An arginine on a helix of this target, an ester cyclase protein from Ralstonia, sits where the two chains of the starting antibody Fv meet, with a neighbouring loop and strand filling out the site. All structures and binding effects here are computed, not measured, and may be mistaken.

Target: MTFRTDRYRTFPAFPGFSFQIERMVAEGDQVAAYLVFDGEHKSGVIDGIAPAGKRLRFSLLMLLTISDGKIIEKRAHFDRMDIHRQLSGEP

Starting Fv: VH: QVQLQQWGAGLLKPSETLSLTCGVYGESISYYIWSWVRQPPGKRLEWIGEIAFDGRTNYHPSLKSRVTISLDMSKNQFSLNLTSVTAADTAVYFCARFKDIFTGGLDPWGQGTLVTVSS VL: DIQMTQSPSFVSASVGDRVTITCRASQGDDLGVAWYQQKPGKAPKLVIYAADTLQSGVPSRFSGSGSGTEFTLTISSLQPEDFATYYCQHDFDIISFGQGTKLEIK

Predicted starting complex, target first:
């Protein structure tokens, strides 16, 4: 399961979104980041849901592995069902 | 049900500009990201680039200097221009929809257009 | 960008066989892969997306699995209409396809 954070695809769907690192810790070549996404779903189909202007706010924990100043692996943990409920408006 | 139909000239001389158009039927172009993909004879699929519904583009670095993808909301169409073609650009060209921002997947695809660059 | 390597490049199998095709990514992330079926002279057709999700209208004998750097497509009981070339695809910033696996039926 994926949440897309790339600017080429995410930005058009959530104009003016925020994606803030609230905490970051490092150990060796790994960085763990706790992020909060906040935006409005104004365009693009996401998880089969057409845009209806719903606010999406969720937290994401990302583990990055760094080599020679580059990210060579990333893993993200987040609640996809919570995202789906927020975007669809279903309880 | 979404369908893609593509058209454009299929025979070019070196240095000409390849120009293809993809018409989108059954859905609004404004809700998706739209891609061009090509396949040289006997070779793998090669992604050219994409255009989002706000006009933002993302191109394969190897083609970026020669590629323009454009969106026409009023006609529900998007297009591909590839300048300064050579024989290496001979391929079947496909348009396709990037169907979902989260899950990805290219579906549907256009029927394909064989573009041949003569010597 | 991420390089996708498929194995095997070629499969010869009989109707009813179980077939598994593997796709390996040069870098790992949490993004899934898509799998496409392409018959000669036709556009590719989406079979699996997000690593394991079956596209609407695709027979249930097709399944996908995997995460990180290694992904598989499985056909549980091969049918004559499954003769095709299969491609995996990763869609990080740059969409990358594997080199393809040609599946021939004995």
């Amino acid at each position: 399961m994926t949440f897309r954070t790339d600017r080429y695809r995410t930005f058009p769907a959530f104009p003016g979104f925020s994606f803030q690192i609230e905490r970051m810790v490092a150990e060796g070549d790994q960085v763990a980041a706790y992020l909060v996404f906040d935006g409005e779903h104004k365009s693009g189909v996401i998880d089969g849901i057409a845009p209806a202007g719903k606010r999406l706010r969720f937290s994401l924990l990302m583990l990055l592995t760094i080599s020679d100043g580059k990210i060579i692996e990333k893993r993200a943990h987040f609640d996809r069902m919570d995202i789906h409920r927020q975007l669809s408006g279903e309880p | 049900q979404v369908q893609l139909q593509q058209w454009g000239a299929g025979l070019l001389k070196p240095s000409e500009t390849l120009s293809l158009t993809c018409g989108v039927y059954g859905e609004s172009i404004s809700y998706y990201i739209w891609s061009w993909v090509r396949q040289p004879p006997g070779k793998r699929l090669e992604w050219i680039g994409e255009i989002a519904f706000d006009g933002r583009t993302n191109y394969h670095p190897s083609l970026k200097s020669r590629v323009t993808i454009s969106l026409d909301m009023s006609k529900n169409q998007f297009s591909l221009n590839l300048t300064s073609v050579t024989a290496a650009d001979t391929a079947v060209y496909f348009c396709a929809r990037f169907k979902d921002i989260f899950t990805g997947g290219l579906d549907p695809w256009g029927q394909g257009t064989l573009v041949t660059v003569s010597s | 960008d991420i390089q996708m390597t498929q194995s095997p490049s070629f499969v010869s199998a009989s109707v009813g066989d179980r077939v598994t095709i593997t796709c390996r990514a040069s870098q790992g992330d949490d993004l899934g892969v898509a799998w496409y079926q392409q018959k000669p002279g036709k556009a590719p057709k989406l079979v699996i997306y997000a690593a394991d999700t079956l596209q609407s209208g695709v027979p249930s004998r097709f399944s996908g699995s995997g995460s990180g750097t290694e992904f598989t497509l499985t056909i549980s009981s091969l049918q004559p209409e499954d003769f095709a070339t299969y491609y995996c695809q990763h869609d990080f910033d740059i969409i990358s396809f594997g080199q393809g696996t040609k599946l021939e039926i004995k």

Numbering is sequential along each chain. Binder residues carry VH or VL, and all others are the target's. That arginine, R9, starts out salt-bridged to VH E50 and packed against VH I33 and VH F98. CDR-H3 lies along the V45–D47 loop, and CDR-L1 meets the strand at K74. Each step applies a pair of substitutions to the working design, the best one so far.

Step 1 makes VL D30S and VL G32Q in CDR-L1. The aspartate hydrogen-bonds to the backbone of K74 and A76, while the glycine only grazes T2. The design ranks about the same, so neither is kept. The serine gives up the strand bonds and the glutamine forms new ones with T2, possibly an even trade.

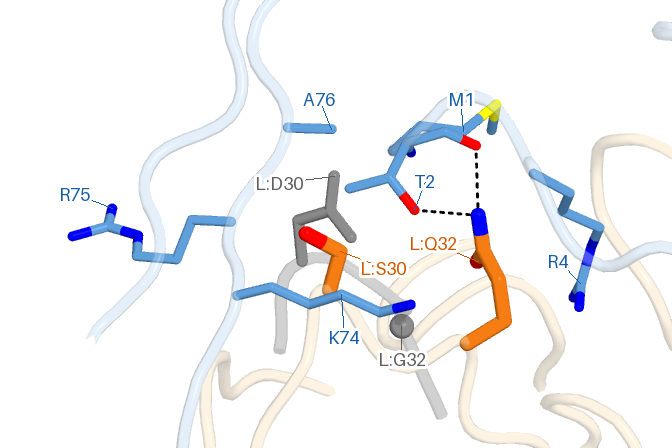
VL D30S and VL G32Q near target T2, K74 and A76, with old side chains gray, new ones orange and target residues blue. Only one of the repeated predictions is pictured each time, with dashes for its possible hydrogen bonds; the text goes by what most predictions agree on, which may be fewer bonds.

Step 2 combines VH G104Y, at a CDR-H3 position with no steady contact, and VL D30N, at that same strand-bonding aspartate. The pair is predicted to strengthen binding and becomes the working design. The tyrosine hydrogen-bonds to D6, and the asparagine packs on R75 while keeping a bond to the A76 backbone. Either could help, and the pose also shifts, so the credit can't be divided.

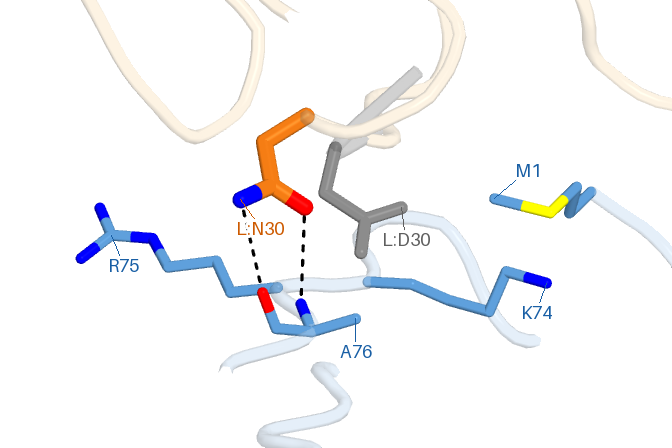
VL D30N beside target K74, R75 and A76.

Step 3 tries VH K99V in CDR-H3, where the lysine brushes V45, and VL Q27Y in CDR-L1, where the glutamine rests on I72. Predicted binding is essentially unchanged, and the working design stays. The valine remains peripheral. The tyrosine spreads across I71, I72 and K74, but covering more of the strand brings no net benefit here.

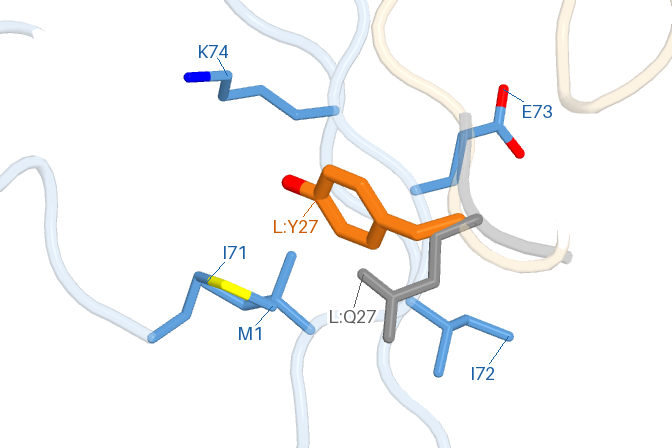
VL Q27Y beside target I71, I72 and K74.

Step 4 introduces VH N58A in CDR-H2 and VH D100L in CDR-H3. The asparagine packs on Y8. The aspartate packs on I46 and bonds to the backbone of D47, despite lying near its negative charge. This variant scores far below the working design and is dropped. No reliable pose emerges, so new contacts can't be read. Losing the backbone bond, which a leucine side chain cannot make, may matter, as may uncovering Y8.

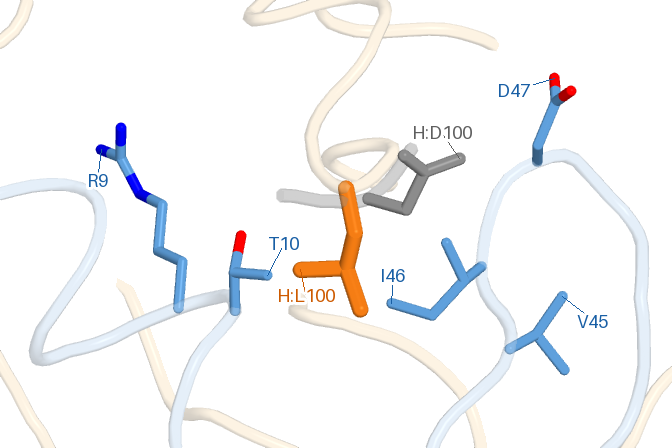
VH D100L near target V45, I46 and D47.

Step 5 makes VH F102I in CDR-H3 and VL F92V in CDR-L3. The first ring occupies a hydrophobic patch of F14, I46, L56, F58, F78 and I83, and the second lies on K74. The calculation has no real preference, and neither is adopted. The isoleucine holds I46 and F78, while the valine has no steady partner. Apparently neither ring is essential.

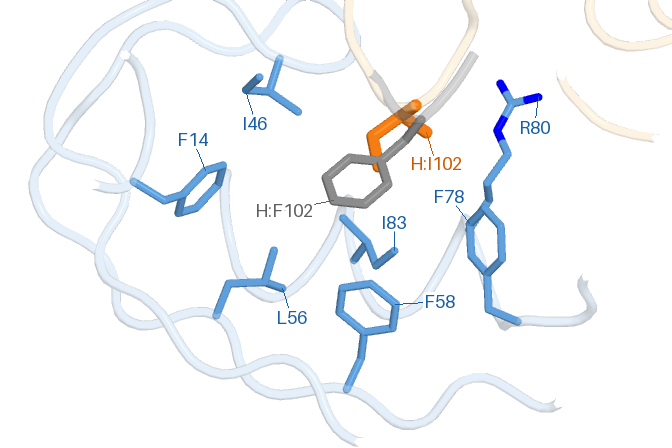
VH F102I among target F14, I46, F78 and I83.

Step 6 pairs VH T57S, at a CDR-H2 threonine that skims Y8, with VH Y104D, replacing the tyrosine bonded to D6. The result is a much poorer predicted binder and is discarded. The serine has no stable contact. The aspartate forms a salt bridge with R9, but VH I101 loses its packing on R9 and F14. Another acid may disturb an arginine that already has a partner.

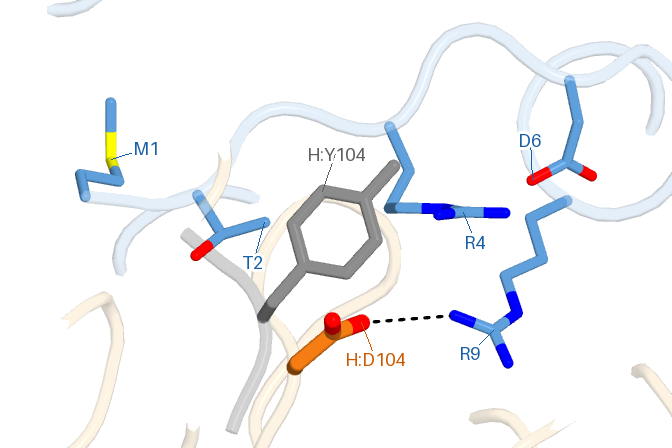
VH Y104D near target D6 and R9.

Step 7 changes CDR-H2 with VH E50I and VH F53H. The glutamate salt-bridges R9 and both hydrogen-bonds to and packs on Y8. The phenylalanine covers P12, A13, S43 and G44. The calculation strongly disfavors the pair, which is set aside, and gives no trustworthy pose. Isoleucine can replace neither polar interaction, making it a plausible cause, though the histidine may contribute.

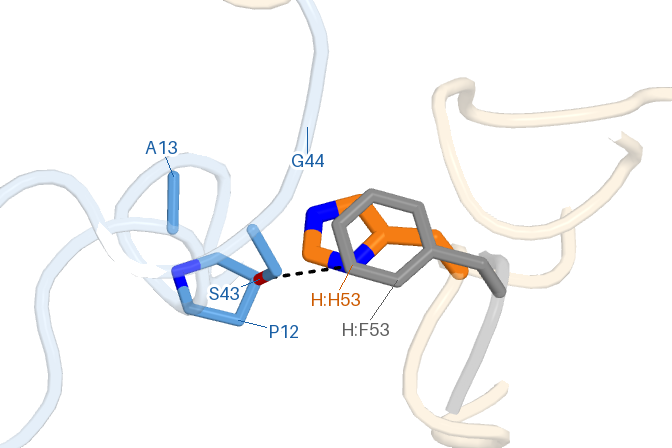
VH F53H by target P12, A13, S43 and G44.

Step 8 tests VH E50H, at the same partner of Y8 and R9, with VH I101L, whose CDR-H3 isoleucine packs on R9, T10, F14 and I46. It ranks far lower and goes no further. The histidine hardly reaches R9, and the leucine retains only T10 and I46. A mostly neutral histidine is probably a poor stand-in for a carboxylate facing arginine.

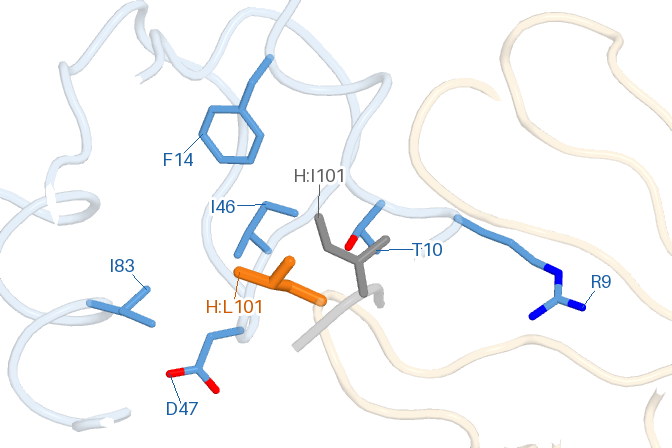
VH I101L among target R9, T10, F14 and I46.

Step 9 applies VH Y104G, removing the side chain bonded to D6, and VL I94E, at a CDR-L3 position without a steady contact. These are predicted to weaken binding and are not kept. Neither new residue engages the target, and VH I101 slips off F14. This fits a useful role for the tyrosine, although the added charge could also cost something.

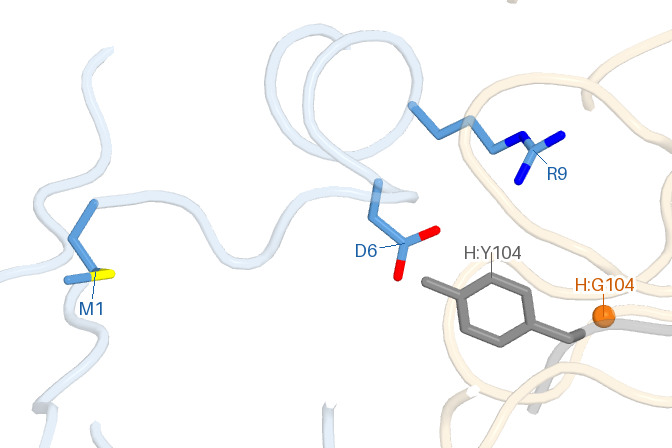
VH Y104G near target D6 and R9.

Step 10 takes VH I101L, again replacing the isoleucine on R9, T10, F14 and I46, with VL G28S in CDR-L1, where glycine pairs with the backbone of I72 and K74. The design scores below the working one, which stands. The leucine keeps R9 and I46 and gains a backbone bond to V45, but again misses F14. The serine loses the strand pairing, which may need glycine's conformational freedom.

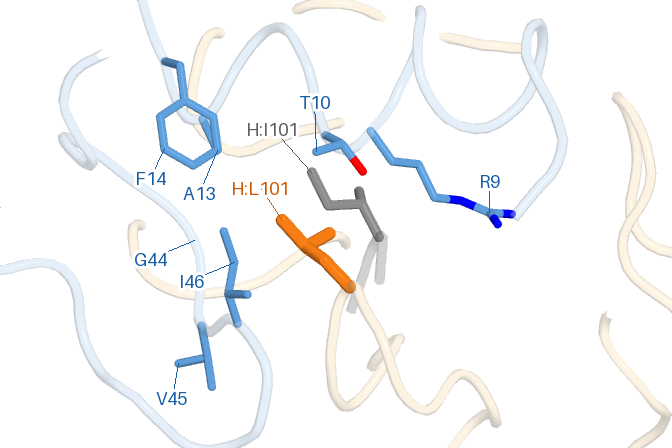
VH I101L with target R9, F14, V45 and I46.

Step 11 makes VH F53N and VL F92D, replacing the ring over P12, A13, S43 and G44 and the ring on K74. The ranking hardly moves, so nothing carries forward. The asparagine makes only glancing contact, while the aspartate salt-bridges K74. The new charge pair may offset lost packing, or both positions may simply be tolerant.

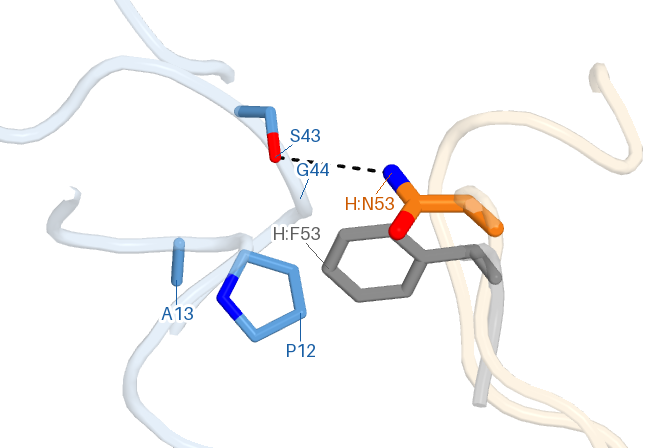
VH F53N by target P12, S43 and G44.

Step 12 brings in VH A52N in CDR-H2 and VL D29F in CDR-L1. The alanine packs on Y8 and bonds to it through its own backbone, and the aspartate packs against and salt-bridges K74. This is a better predicted binder and takes over as the working design. The asparagine bonds to the Y8 backbone and packs on P12, while the phenylalanine lies on K74. A ring against the lysine's aliphatic stem may be worth more than an exposed salt bridge, but neither substitution is tested alone.

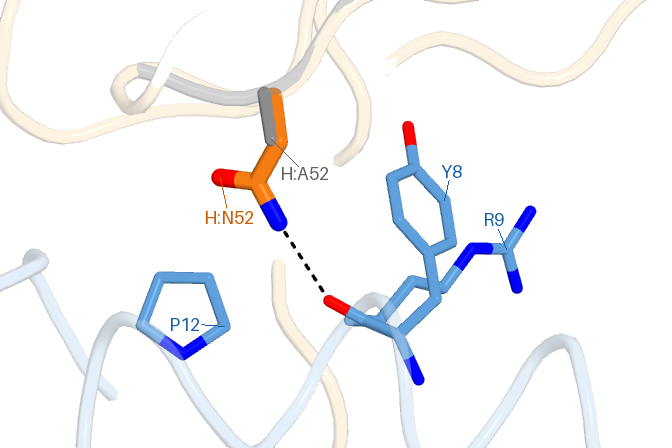
VH A52N beside target Y8, R9 and P12.

Step 13 combines VH F53N, at the ring on P12, S43 and G44, with VH F102I, at the ring on I46, L56, F58, F78 and I83. It scores level with the working design and is not retained. The asparagine sits loosely, and the isoleucine keeps I46 and I83. Since no salt bridge is added this time, both positions seem to tolerate smaller side chains.

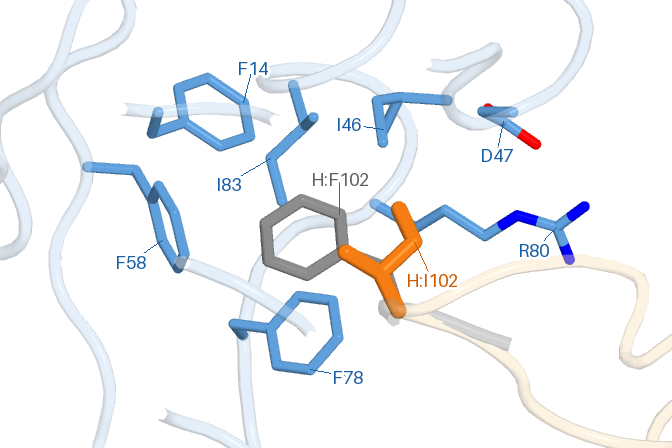
VH F102I among target I46, F58, F78 and I83.

Step 14 puts VH F53N, at that same ring over P12, together with VL F92R, at the ring on K74. The calculation disfavors this pair, leaving the working design in place. The asparagine again makes little contact, and the arginine only brushes T5 and K74. Because VH F53N was tolerated in other pairings, suspicion falls on placing a positive charge beside the lysine.

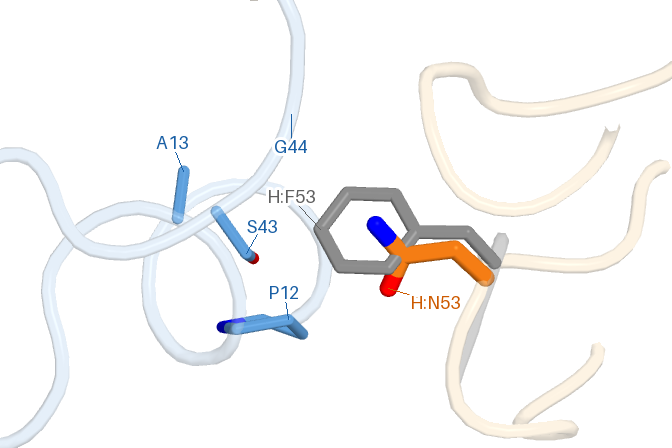
VH F53N near target P12, A13, S43 and G44.

Step 15 makes VH R56T, where the CDR-H2 arginine packs on Y8, and VH F102I, at the ring in the I46, F78 and I83 patch. The design ranks higher, and both are carried forward. The threonine still packs on Y8, and the isoleucine contacts I46, D47, F78 and I83. In the framework, VL Y49 gains a bond to R80 and VL T69 reaches E73. Earlier pairs containing VH F102I were neutral, which hints that the threonine helps, perhaps by removing positive charge near an arginine-rich helix.

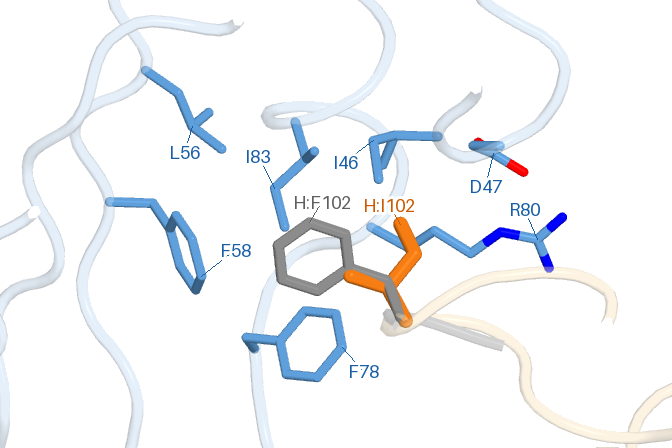
VH F102I with target I46, D47, F78 and I83.

Step 16 tries VH N52L and VL F29D. The asparagine bonds to the Y8 backbone and touches P12, and the phenylalanine covers K74 and A76. Binding is predicted to weaken, so both are rejected. The leucine packs on Y8, R9 and P12 without the hydrogen bond, and the aspartate regains the K74 salt bridge but leaves A76. This agrees with step 12, still without separating the two positions.

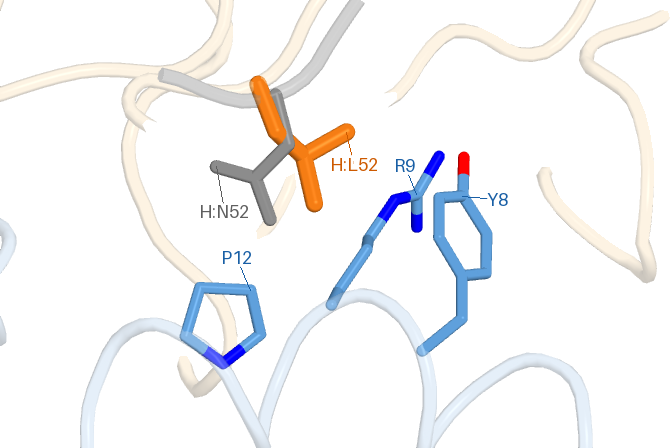
VH N52L beside target Y8, R9 and P12.

Step 17 introduces VH Y32V in CDR-H1, where tyrosine packs on V45, and VH I102W, where isoleucine meets I46, D47, F78 and I83. The outcome is a far poorer predicted binder, and it is dropped. The valine scarcely reaches V45. The tryptophan extends to F3, T10 and L56 but leaves F78, and VH E50 loses its bond to Y8. The bulkier ring may shift the interface, or the lost cover on V45 may be responsible.

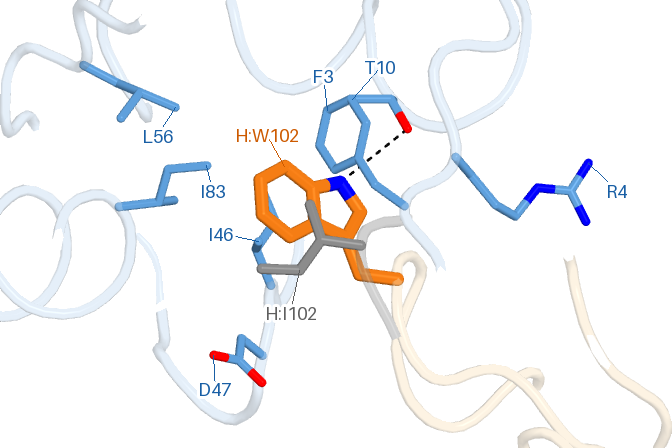
VH I102W among target F3, T10, I46, L56 and I83.

Step 18 makes VH F98Q in CDR-H3, where the ring packs on R9, and VL D93T in CDR-L3, where the aspartate now has no steady contact. It scores far below the working design and is not kept. The glutamine packs on and hydrogen-bonds to R9, and the threonine grazes T5, while VH E50 again loses its Y8 bond. The arginine may prefer an aromatic face, though removing a nearby negative charge could also hurt.

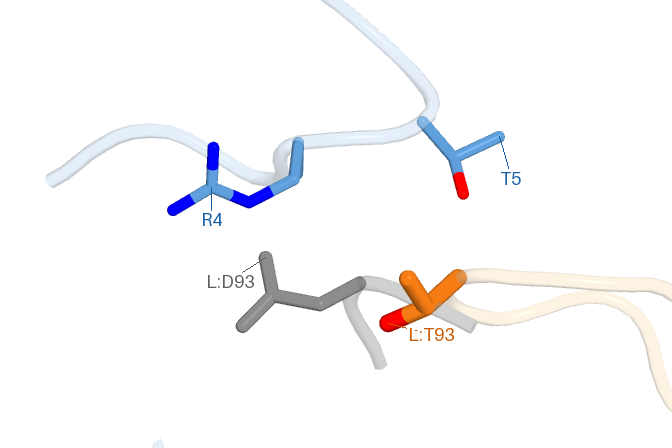
VL D93T near target R4 and T5.

The best design overall is the one from step 15, carrying VH A52N, VH R56T, VH F102I, VH G104Y, VL D29F and VL D30N. It ranks far higher than the start, with a confidently modelled interface.

Final Fv: VH: QVQLQQWGAGLLKPSETLSLTCGVYGESISYYIWSWVRQPPGKRLEWIGEINFDGTTNYHPSLKSRVTISLDMSKNQFSLNLTSVTAADTAVYFCARFKDIITYGLDPWGQGTLVTVSS VL: DIQMTQSPSFVSASVGDRVTITCRASQGFNLGVAWYQQKPGKAPKLVIYAADTLQSGVPSRFSGSGSGTEFTLTISSLQPEDFATYYCQHDFDIISFGQGTKLEIK

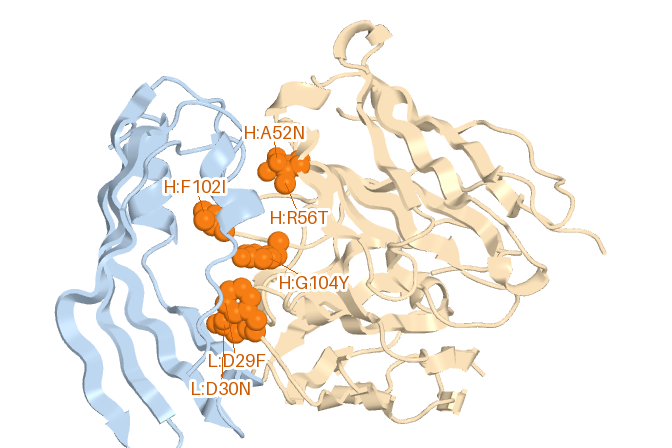
The final complex, with the target pale blue, the binder pale orange and side chains that differ from the start as orange spheres.

What the predictions favor, allowing that every substitution was tested in a pair, is an interface centred on Y8 and R9. Keep an acid at VH 50 and an aromatic ring at VH 98, with VL D91 also salt-bridging the arginine. Nearby, the preferred set is asparagine at VH 52 for the Y8 backbone, threonine at VH 56 and asparagine at VH 58 against its ring, and tyrosine at VH 104 for D6.

On the loop side, the predictions favor tyrosine at VH 32 over V45, aspartate at VH 100 for the D47 backbone, isoleucine at VH 101, and isoleucine or phenylalanine at VH 102 against I46, F78 and I83. Along the strand, they favor glycine at VL 28 and asparagine at VL 30 for backbone bonding, with phenylalanine at VL 29 over K74. VH 53 and VL 92 look more forgiving.

Avoid removing the acid or ring around R9, or putting aspartate at VH 104, leucine at VH 101, tryptophan at VH 102 or arginine at VL 92. A new salt bridge or broader packing does not by itself mean stronger predicted binding on this target.